The target is a DUF4399 domain-containing protein from Cyanophyceae.

Target sequence: MIQKHWLAIPAIAGIALGSQLAQNHLLAHSADGGHSPISESAHHSTVEIPKGQPVPSVNLVVHPDPMDGWNLEVKVANFRFAPERISQKGSLTEGHAHLFVNGRKVTRLYGTWYYLALEPGQHKITVSLNTNQHQSLTHNGQPILDTTIVTVPQR

Starting minibinder sequence: QFIDLDINIEGLSPGNRRKFLKRYQKFNRLLNEIDDDDDDDDDDDDDDEARAAARAILAAMYAIISA

Predicted starting complex, target first:
């Protein structure tokens, strides 16, 4: 377990390439950057984890945010997020995740944390592991994923 | 993992936790914008720009976490 110095995070000068990012108060909701007409069924190829290889896994933990909404924590094992290798061929143990809410793809996840605003009601939240070539990882023919039900109280 | 660190956000105040998560999610949005899965062409011009942008985003994030 790595203890982080929380004070160090606020003390960092804003991200040099994205200094304007730190002031953006409109970014609390993260929509898929423009809903594209997606050929989802035709584009969802898969890749099976070979026998004898450590099998990637994912564990989704959903935390209530102390102010509002929900903080998703995407814990992975035998797998790593590899945004530095976007558009590159890599191993089957690196890539990104896809986030689904009630069956709709919301975004790709290139890291552990994601804030989600949810309306009252019941929500099925799924994260699945993918290569950076956008292939869904499978083990024994099954997608490597995790699903959590979140019930947001009404009124 | 390069940017998947064991970051303990429980020590942050609610406001600072929200600020961290907004920034983290901004990085994720930028990475989504540069990773266009509808364009699988072998043309490297756009891929080179995407790689450079991704590296810059990650370097900035890593600098924040490392300080």
């Amino acid at each position: 377990m790595i203890q982080k110095h929380w004070l160090a995070i606020p003390a960092i000068a804003g991200i040099a390439l994205g200094s304007q990012l730190a002031q953006n108060h409109l970014l609390a909701h993260s929509a898929d950057g423009g809903h594209s007409p997606i050929s989802e069924s035709a584009h969802h190829s898969t890749v099976e984890i070979p026998k004898g290889q450590p099998v990637p896994s994912v564990n989704l933990v959903v935390h209530p945010d102390p102010m509002d909404g929900w903080n998703l924590e995407v814990k992975v094992a035998n797998f790593r997020f590899a945004p530095e290798r976007i558009s590159q061929k890599g191993s089957l143990t690196e890539g990104h995740a896809h986030l689904f809410v009630n069956g709709r793809k919301v975004t790709r996840l290139y890291g552990t944390w994601y804030y989600l605003a949810l309306e009252p009601g019941q929500h099925k939240i799924t994260v699945s592991l993918n290569t950076n070539q956008h292939q869904s990882l499978t083990h024994n023919g099954q997608p490597i994923l995790d699903t959590t039900i979140v019930t947001v109280p009404q009124r | 993992q390069f940017i998947d660190l064991d970051i303990n956000i429980e020590g942050l105040s609610p406001g600072n936790r929200r600020k961290f998560l907004k920034r983290y999610q901004k990085f994720n949005r930028l990475l989504n914008e540069i990773d266009d899965d509808d364009d699988d062409d072998d043309d490297d011009d756009d891929d080179d720009e995407a790689r450079a942008a991704a590296r810059a985003i990650l370097a900035a994030m890593y600098a924040i976490i490392s300080a």

All structures and binding outcomes here are computed predictions, not measurements.

The first variant, N32Y/A56I/I57M, used the starting design as its template. In the binder's first helix, N32 hydrogen-bonded to target T107 and R108, while A56 and I57 in the second helix made no lasting target contact. The mutations were predicted to weaken binding greatly, and no reliable bound arrangement emerged. A bulky ring may fit poorly at the polar site of N32, although the other mutations could have contributed.

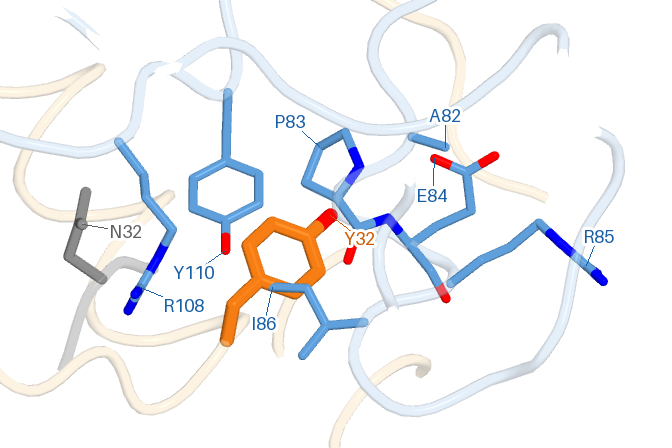
N32Y near target I86, R108 and Y110, with the old side chain gray, the new one orange and target residues blue. The close-ups each come from a single predicted structure, whose polar contacts are dashed; the text goes by what most predictions agree on, which may be fewer bonds.

R18K/Y24S/N32A altered the first helix. R18 formed salt bridges with target D65 and D68, Y24 lay against target G111 and W113, and N32 bonded to target T107 and R108. This combination was predicted to weaken binding. K18 kept the salt bridges, but S24 only grazed W113, and A32 touched R108 without hydrogen bonding. The shortened side chains at 24 and 32 were therefore the likelier causes.

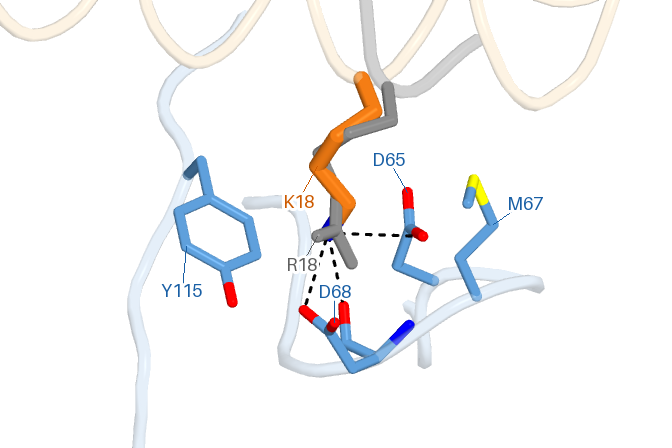
R18K beside target D65, M67, D68 and Y115.

A56I was next tried alone, at a second-helix position with no steady target partner. It was predicted to leave binding about the same, and the template was kept. I56 also made no regular contact, though the binder shifted and its D37 lost a salt bridge to target K105. This mutation alone thus seemed unlikely to explain the first variant's result.

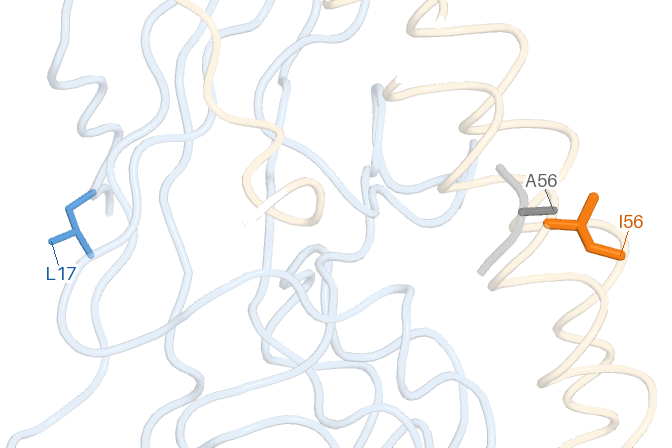
A56I with target L17.

I57V trimmed one carbon from the neighboring residue, which likewise had no consistent target contact. The mutation was predicted to strengthen binding greatly, and this variant became the template. V57 did not engage the target either, but the binder settled differently: in its N-terminal loop, F2 now rested on target R80, and the I3 backbone hydrogen-bonded to target R80 and E84. The effect was probably indirect, perhaps through altered packing within the binder.

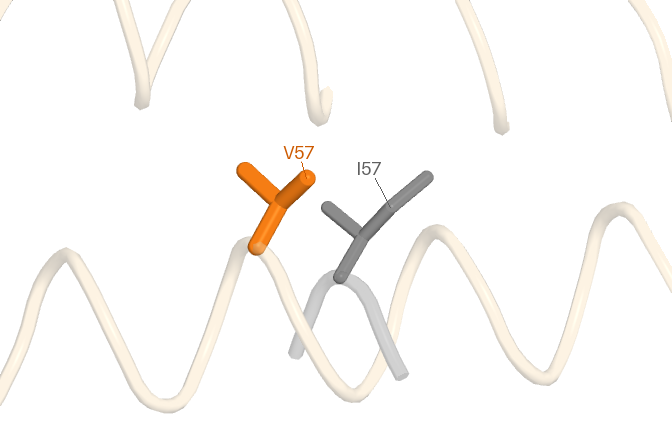
I57V, with no target residue close enough to be drawn.

On this new template came R18K/Y24N/Q25N, all in the first helix. R18 paired with target D65 and D68, Y24 covered target G111 and W113, and Q25 packed and hydrogen-bonded with target Y114 and Y115. Binding was predicted to weaken sharply. K18 and N25 preserved most of their predecessors' contacts, whereas N24 kept only a bond to the W113 backbone, and the binder's loop lost its new contacts with R80 and E84. Removal of the aromatic ring was a plausible cause.

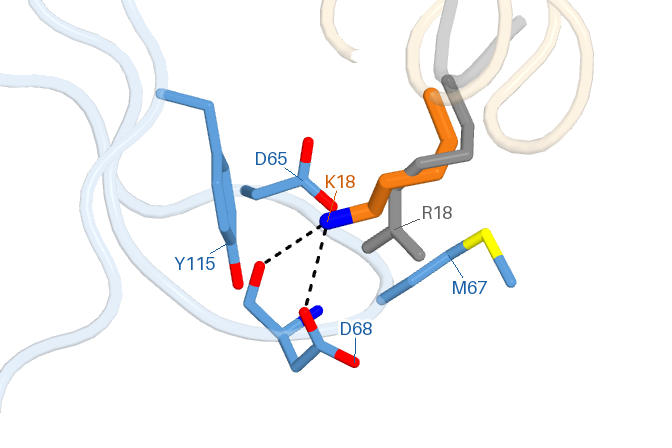
R18K with target D65, M67, D68 and Y115.

R18K/Q25N/N32Q repeated the mutations facing the target's aspartates and its Y114 and Y115, and lengthened the amide that bonded to target T107 and R108. Together they were predicted to strengthen binding, and all three were carried into the template. K18 held the salt bridges, N25 stayed against the tyrosines, and Q32 still bonded to T107 and R108. Nearby, binder D36 gained a salt bridge to R108, and binder D38 a hydrogen bond to target S87. These polar additions may explain the gain, though no single mutation could be credited. The contrast with the preceding variant also cast suspicion on Y24N.

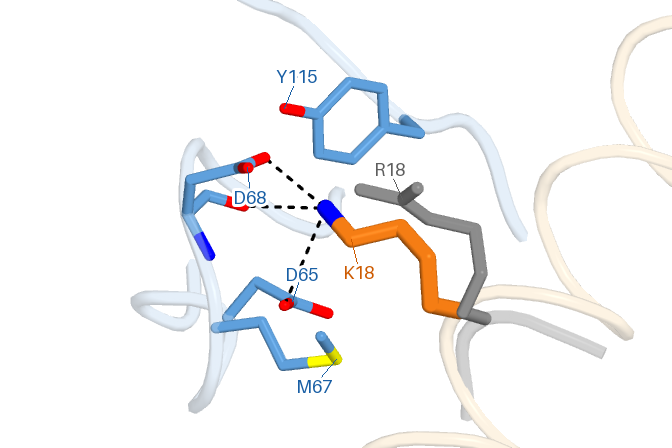
R18K and the surrounding target residues D65, M67, D68 and Y115.

L21M/Y24S/N28H changed successive turns of the first helix. L21 touched target N71 and W113, Y24 lay over target G111 and W113, and N28 hydrogen-bonded to the target backbone at R108 and Y110. The set was predicted to weaken binding substantially. M21 and H28 both reached more target residues, but S24 no longer covered G111, and the binder's loop lost contacts with target R80 and E84. The added packing apparently could not make up for these losses.

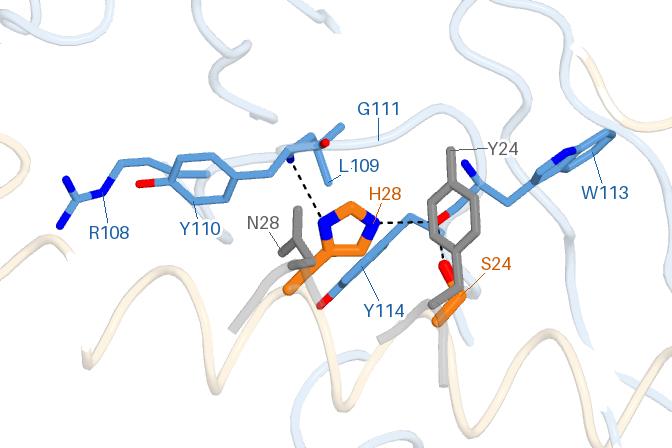
N28H and Y24S near target L109, Y110, G111, W113 and Y114.

N28H alone replaced the amide that bonded to the backbone of target R108 and Y110. Predicted binding was essentially unchanged, so the template retained N28. The histidine lay against target L109, Y110, G111 and Y114 and bonded to the target backbone at Y110 and W113, while binder L5 lost its packing on target P83 and G111. Gains and losses may have cancelled out.

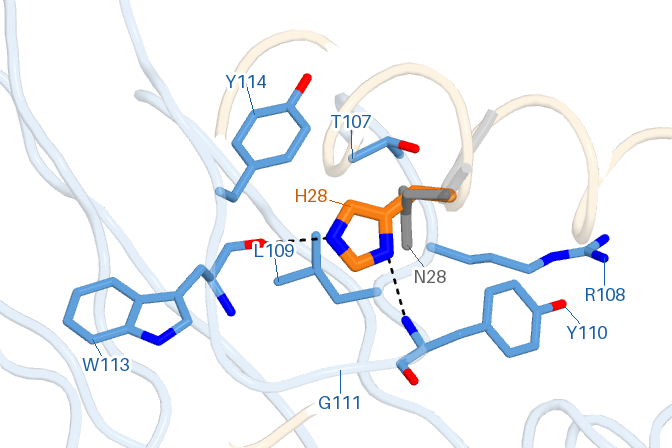
N28H among target R108, L109, Y110, G111, W113 and Y114.

I9V/R17E/N28H combined that histidine with mutations at loop residue I9, which touched target W113, and first-helix residue R17, which touched target P66. This variant was predicted to weaken binding severely. It could not be placed on the target with confidence, so no contacts explained the result. Valine may have reached W113 less well, or glutamate may have been repelled by target D65 and D68, close to P66.

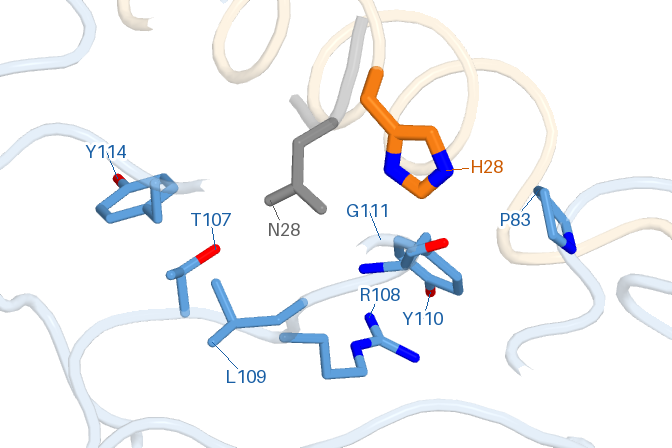
N28H near target R108, L109, Y110, G111 and Y114.

In D6S/L21M/N28H, the histidine was joined by mutations at loop residue D6, which hydrogen-bonded to target T112, and at L21, which sat against target N71 and W113. These were predicted to weaken binding. S6 hardly reached T112, M21 extended to target Y114 and Y115, and the binder's I3 backbone lost its bond to target E84. Since N28H alone was neutral, D6S, L21M or their combination with it was probably responsible.

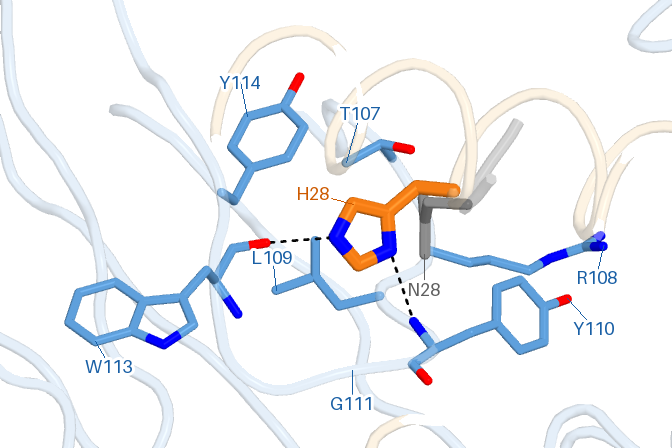
N28H alongside target L109, Y110, G111, W113 and Y114.

Y24S by itself removed the ring that rested on target G111 and W113, at a residue that also bonded to the target backbone at T112 and W113. The single mutation was predicted to weaken binding greatly. Serine retained only the W113 backbone bond, and the binder shifted, losing loop contacts with target R80, P83 and E84. Glycine has no side chain and leaves room for a ring to lie close, so tyrosine probably filled a space that neither serine nor asparagine could.

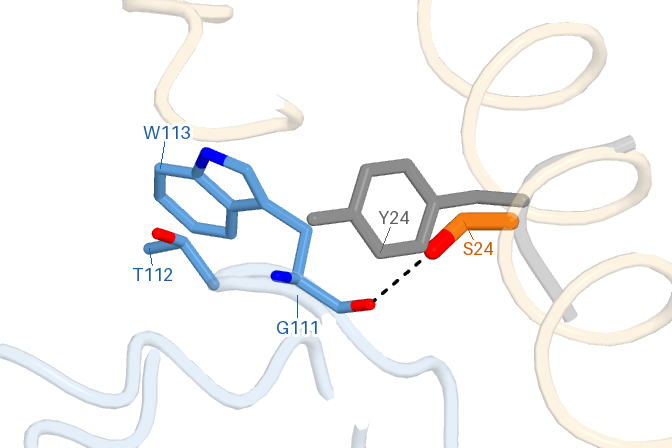
Y24S with target G111, T112 and W113.

K22W/N25F/R29M put large hydrophobic residues on the first helix. K22 and R29 had no stable target partners, while N25 touched target Y114 and Y115 and bonded to the Y115 backbone. Binding was predicted to weaken dramatically, and the modelled complex was too uncertain to interpret. A phenylalanine side chain cannot hydrogen-bond as an amide does, and the loss of two positive charges might also have unsettled this very acidic binder.

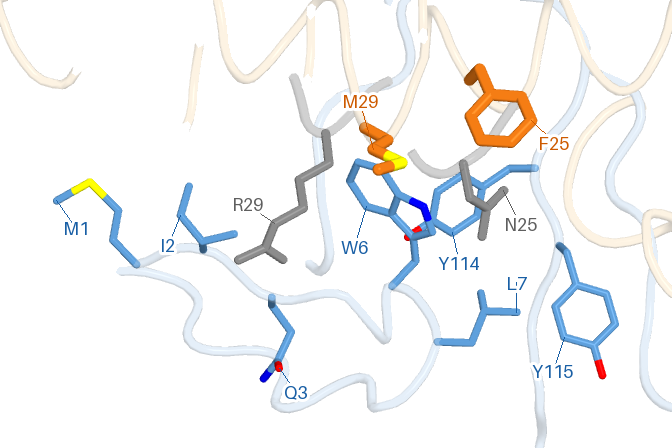
N25F and R29M with target Y114, Y115 and N-terminal target residues including W6.

I7P changed a loop residue whose backbone hydrogen-bonded to target W113. Proline was predicted to weaken binding. That bond survived, but the loop's other contacts changed: binder F2 left target R80, binder I3 left target E84, and binder D6 came close to the like-charged target E73. Proline restricts backbone angles, which may have forced the loop into a less suitable path.

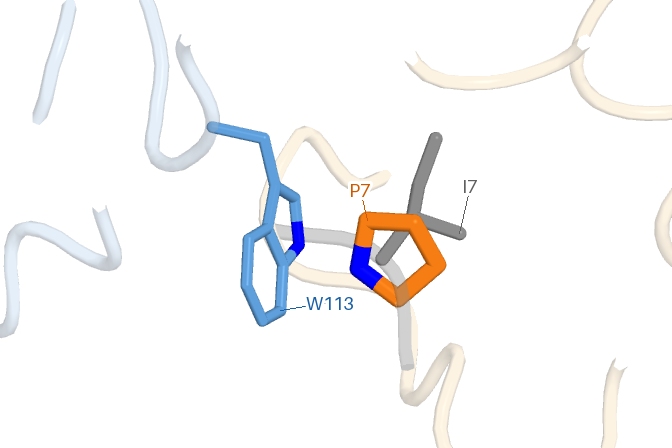
I7P beside target W113.

Q32H/D35I/R51E involved both helices. Q32 bonded to target T107 and R108; D35 formed a salt bridge with R108 and hydrogen bonds with target Y110 and H134; R51 had no persistent contact. The mutations were predicted to weaken binding by a large margin, leaving no dependable model of the complex. Isoleucine cannot supply the polar interactions of D35, a likely cost, though one inseparable here from the other mutations.

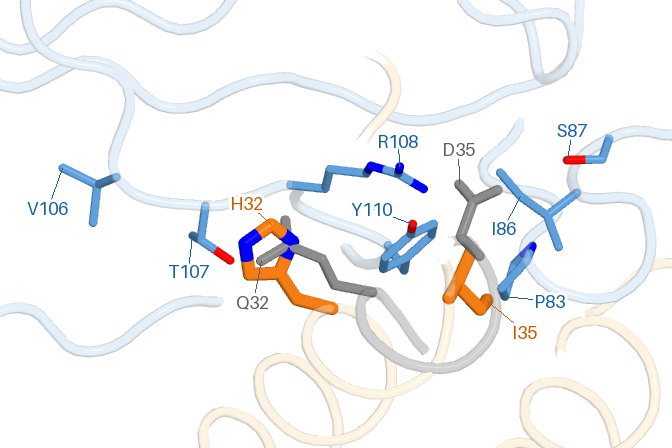
D35I and Q32H near target I86, T107, R108 and Y110.

P14Y/R17M/D35L altered widely separated parts of the first helix. P14 leaned on target P66 and M67, R17 also met P66, and D35 engaged target R108, Y110 and H134. This set was predicted to weaken binding greatly and yielded no trustworthy placement. Losing the carboxylate beside R108 was again a possible reason, as was crowding of P66 by the new tyrosine.

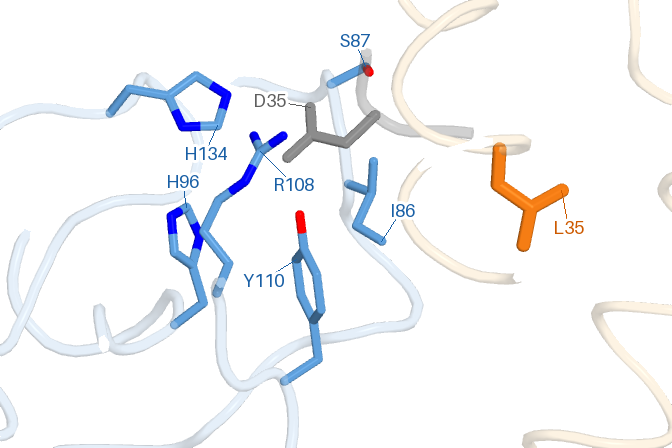
D35L among target I86, H96, R108, Y110 and H134.

L31M exchanged a first-helix leucine that nestled against target I86 and Y110. Binding was predicted to stay much as it was, and the mutation was not adopted. M31 kept those partners and added target P83, while binder L5 lost P83 and binder D38 lost target S87. This hydrophobic patch seemed to accept either side chain.

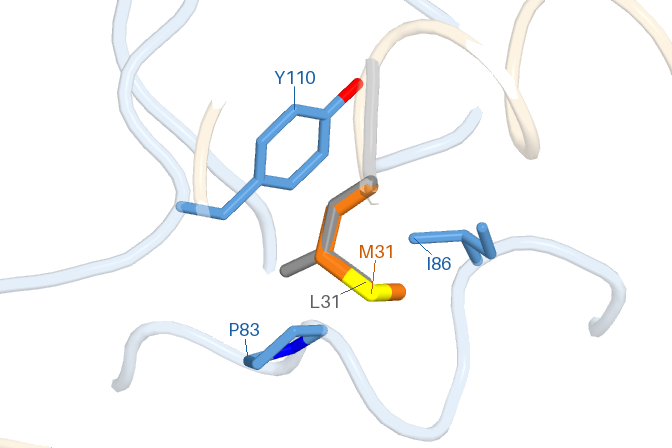
L31M with target P83, I86 and Y110.

F2S/L21F/F27Y spanned the loop and first helix. F2 lay on target R80, L21 met target N71 and W113, and F27 had no regular partner. The variant was predicted to weaken binding sharply. S2 only brushed target R80 and E84, and neighboring I3 lost its hold on E84. F21 added target Y115, while Y27 remained unengaged. A loosened loop could account for the result, although the bulkier F21 may also have displaced the binder.

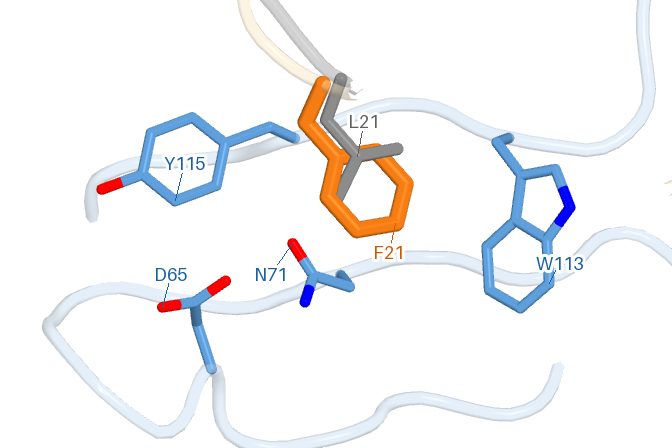
L21F near target D65, N71, W113 and Y115.

I3A/K26D/R29F shortened loop residue I3, which packed against target P83 and E84 and bonded through its backbone to target R80 and E84. K26 and R29 in the first helix had no sustained contacts. The mutations were predicted to weaken binding substantially. A3 made only glancing contact, binder F2 and L5 lost their packing, and D26 and F29 found no partners. The isoleucine may have held the loop in place, though indirect effects of the helix mutations could not be excluded.

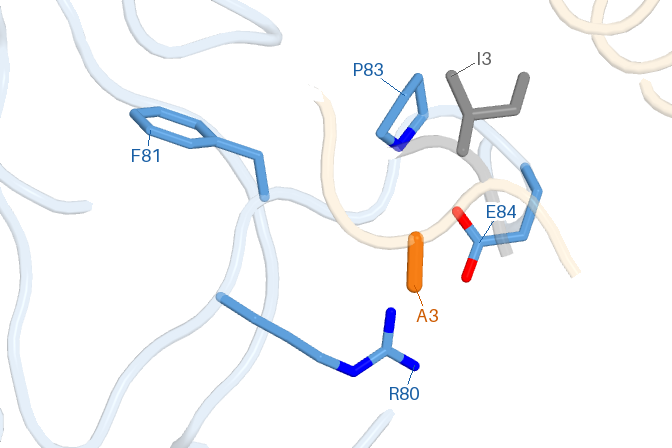
I3A with target R80, F81, P83 and E84.

The best design overall carried R18K/Q25N/N32Q/I57V and was predicted to bind far more strongly than the starting design, with a confidently modelled interface.

Final sequence: QFIDLDINIEGLSPGNRKKFLKRYNKFNRLLQEIDDDDDDDDDDDDDDEARAAARAVLAAMYAIISA

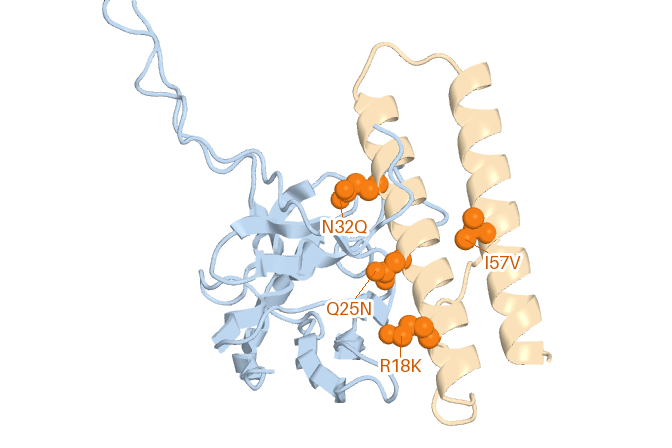
The whole final complex, with the target pale blue, the binder pale orange and the side chains of R18K/Q25N/N32Q/I57V as orange spheres.

Against this target, the predictions favor a binder whose first helix and N-terminal loop share the interface. The clearest requirement is the tyrosine at binder position 24, lying over target G111 and W113. Along the same helix, the favored design has a positive residue at 18 for target D65 and D68, leucine at 21 for W113, an amide at 25 for target Y114 and Y115, glutamine at 32 for target T107 and R108, and aspartate at 35 for R108 and target Y110 and H134. These preferences rest on contacts and combined mutations, so they are less certain. Position 28 accepts asparagine or histidine, and 31 leucine or methionine.

In the loop, the predictions favor large hydrophobic residues at 2 and 3 against target R80, P83 and E84. They also favor valine at 57, which appears to help without touching the target. They argue against small polar residues at 24 and proline at 7, and more tentatively against aromatic rings at 25 or 32, hydrophobic residues at 35, and shorter side chains in the loop.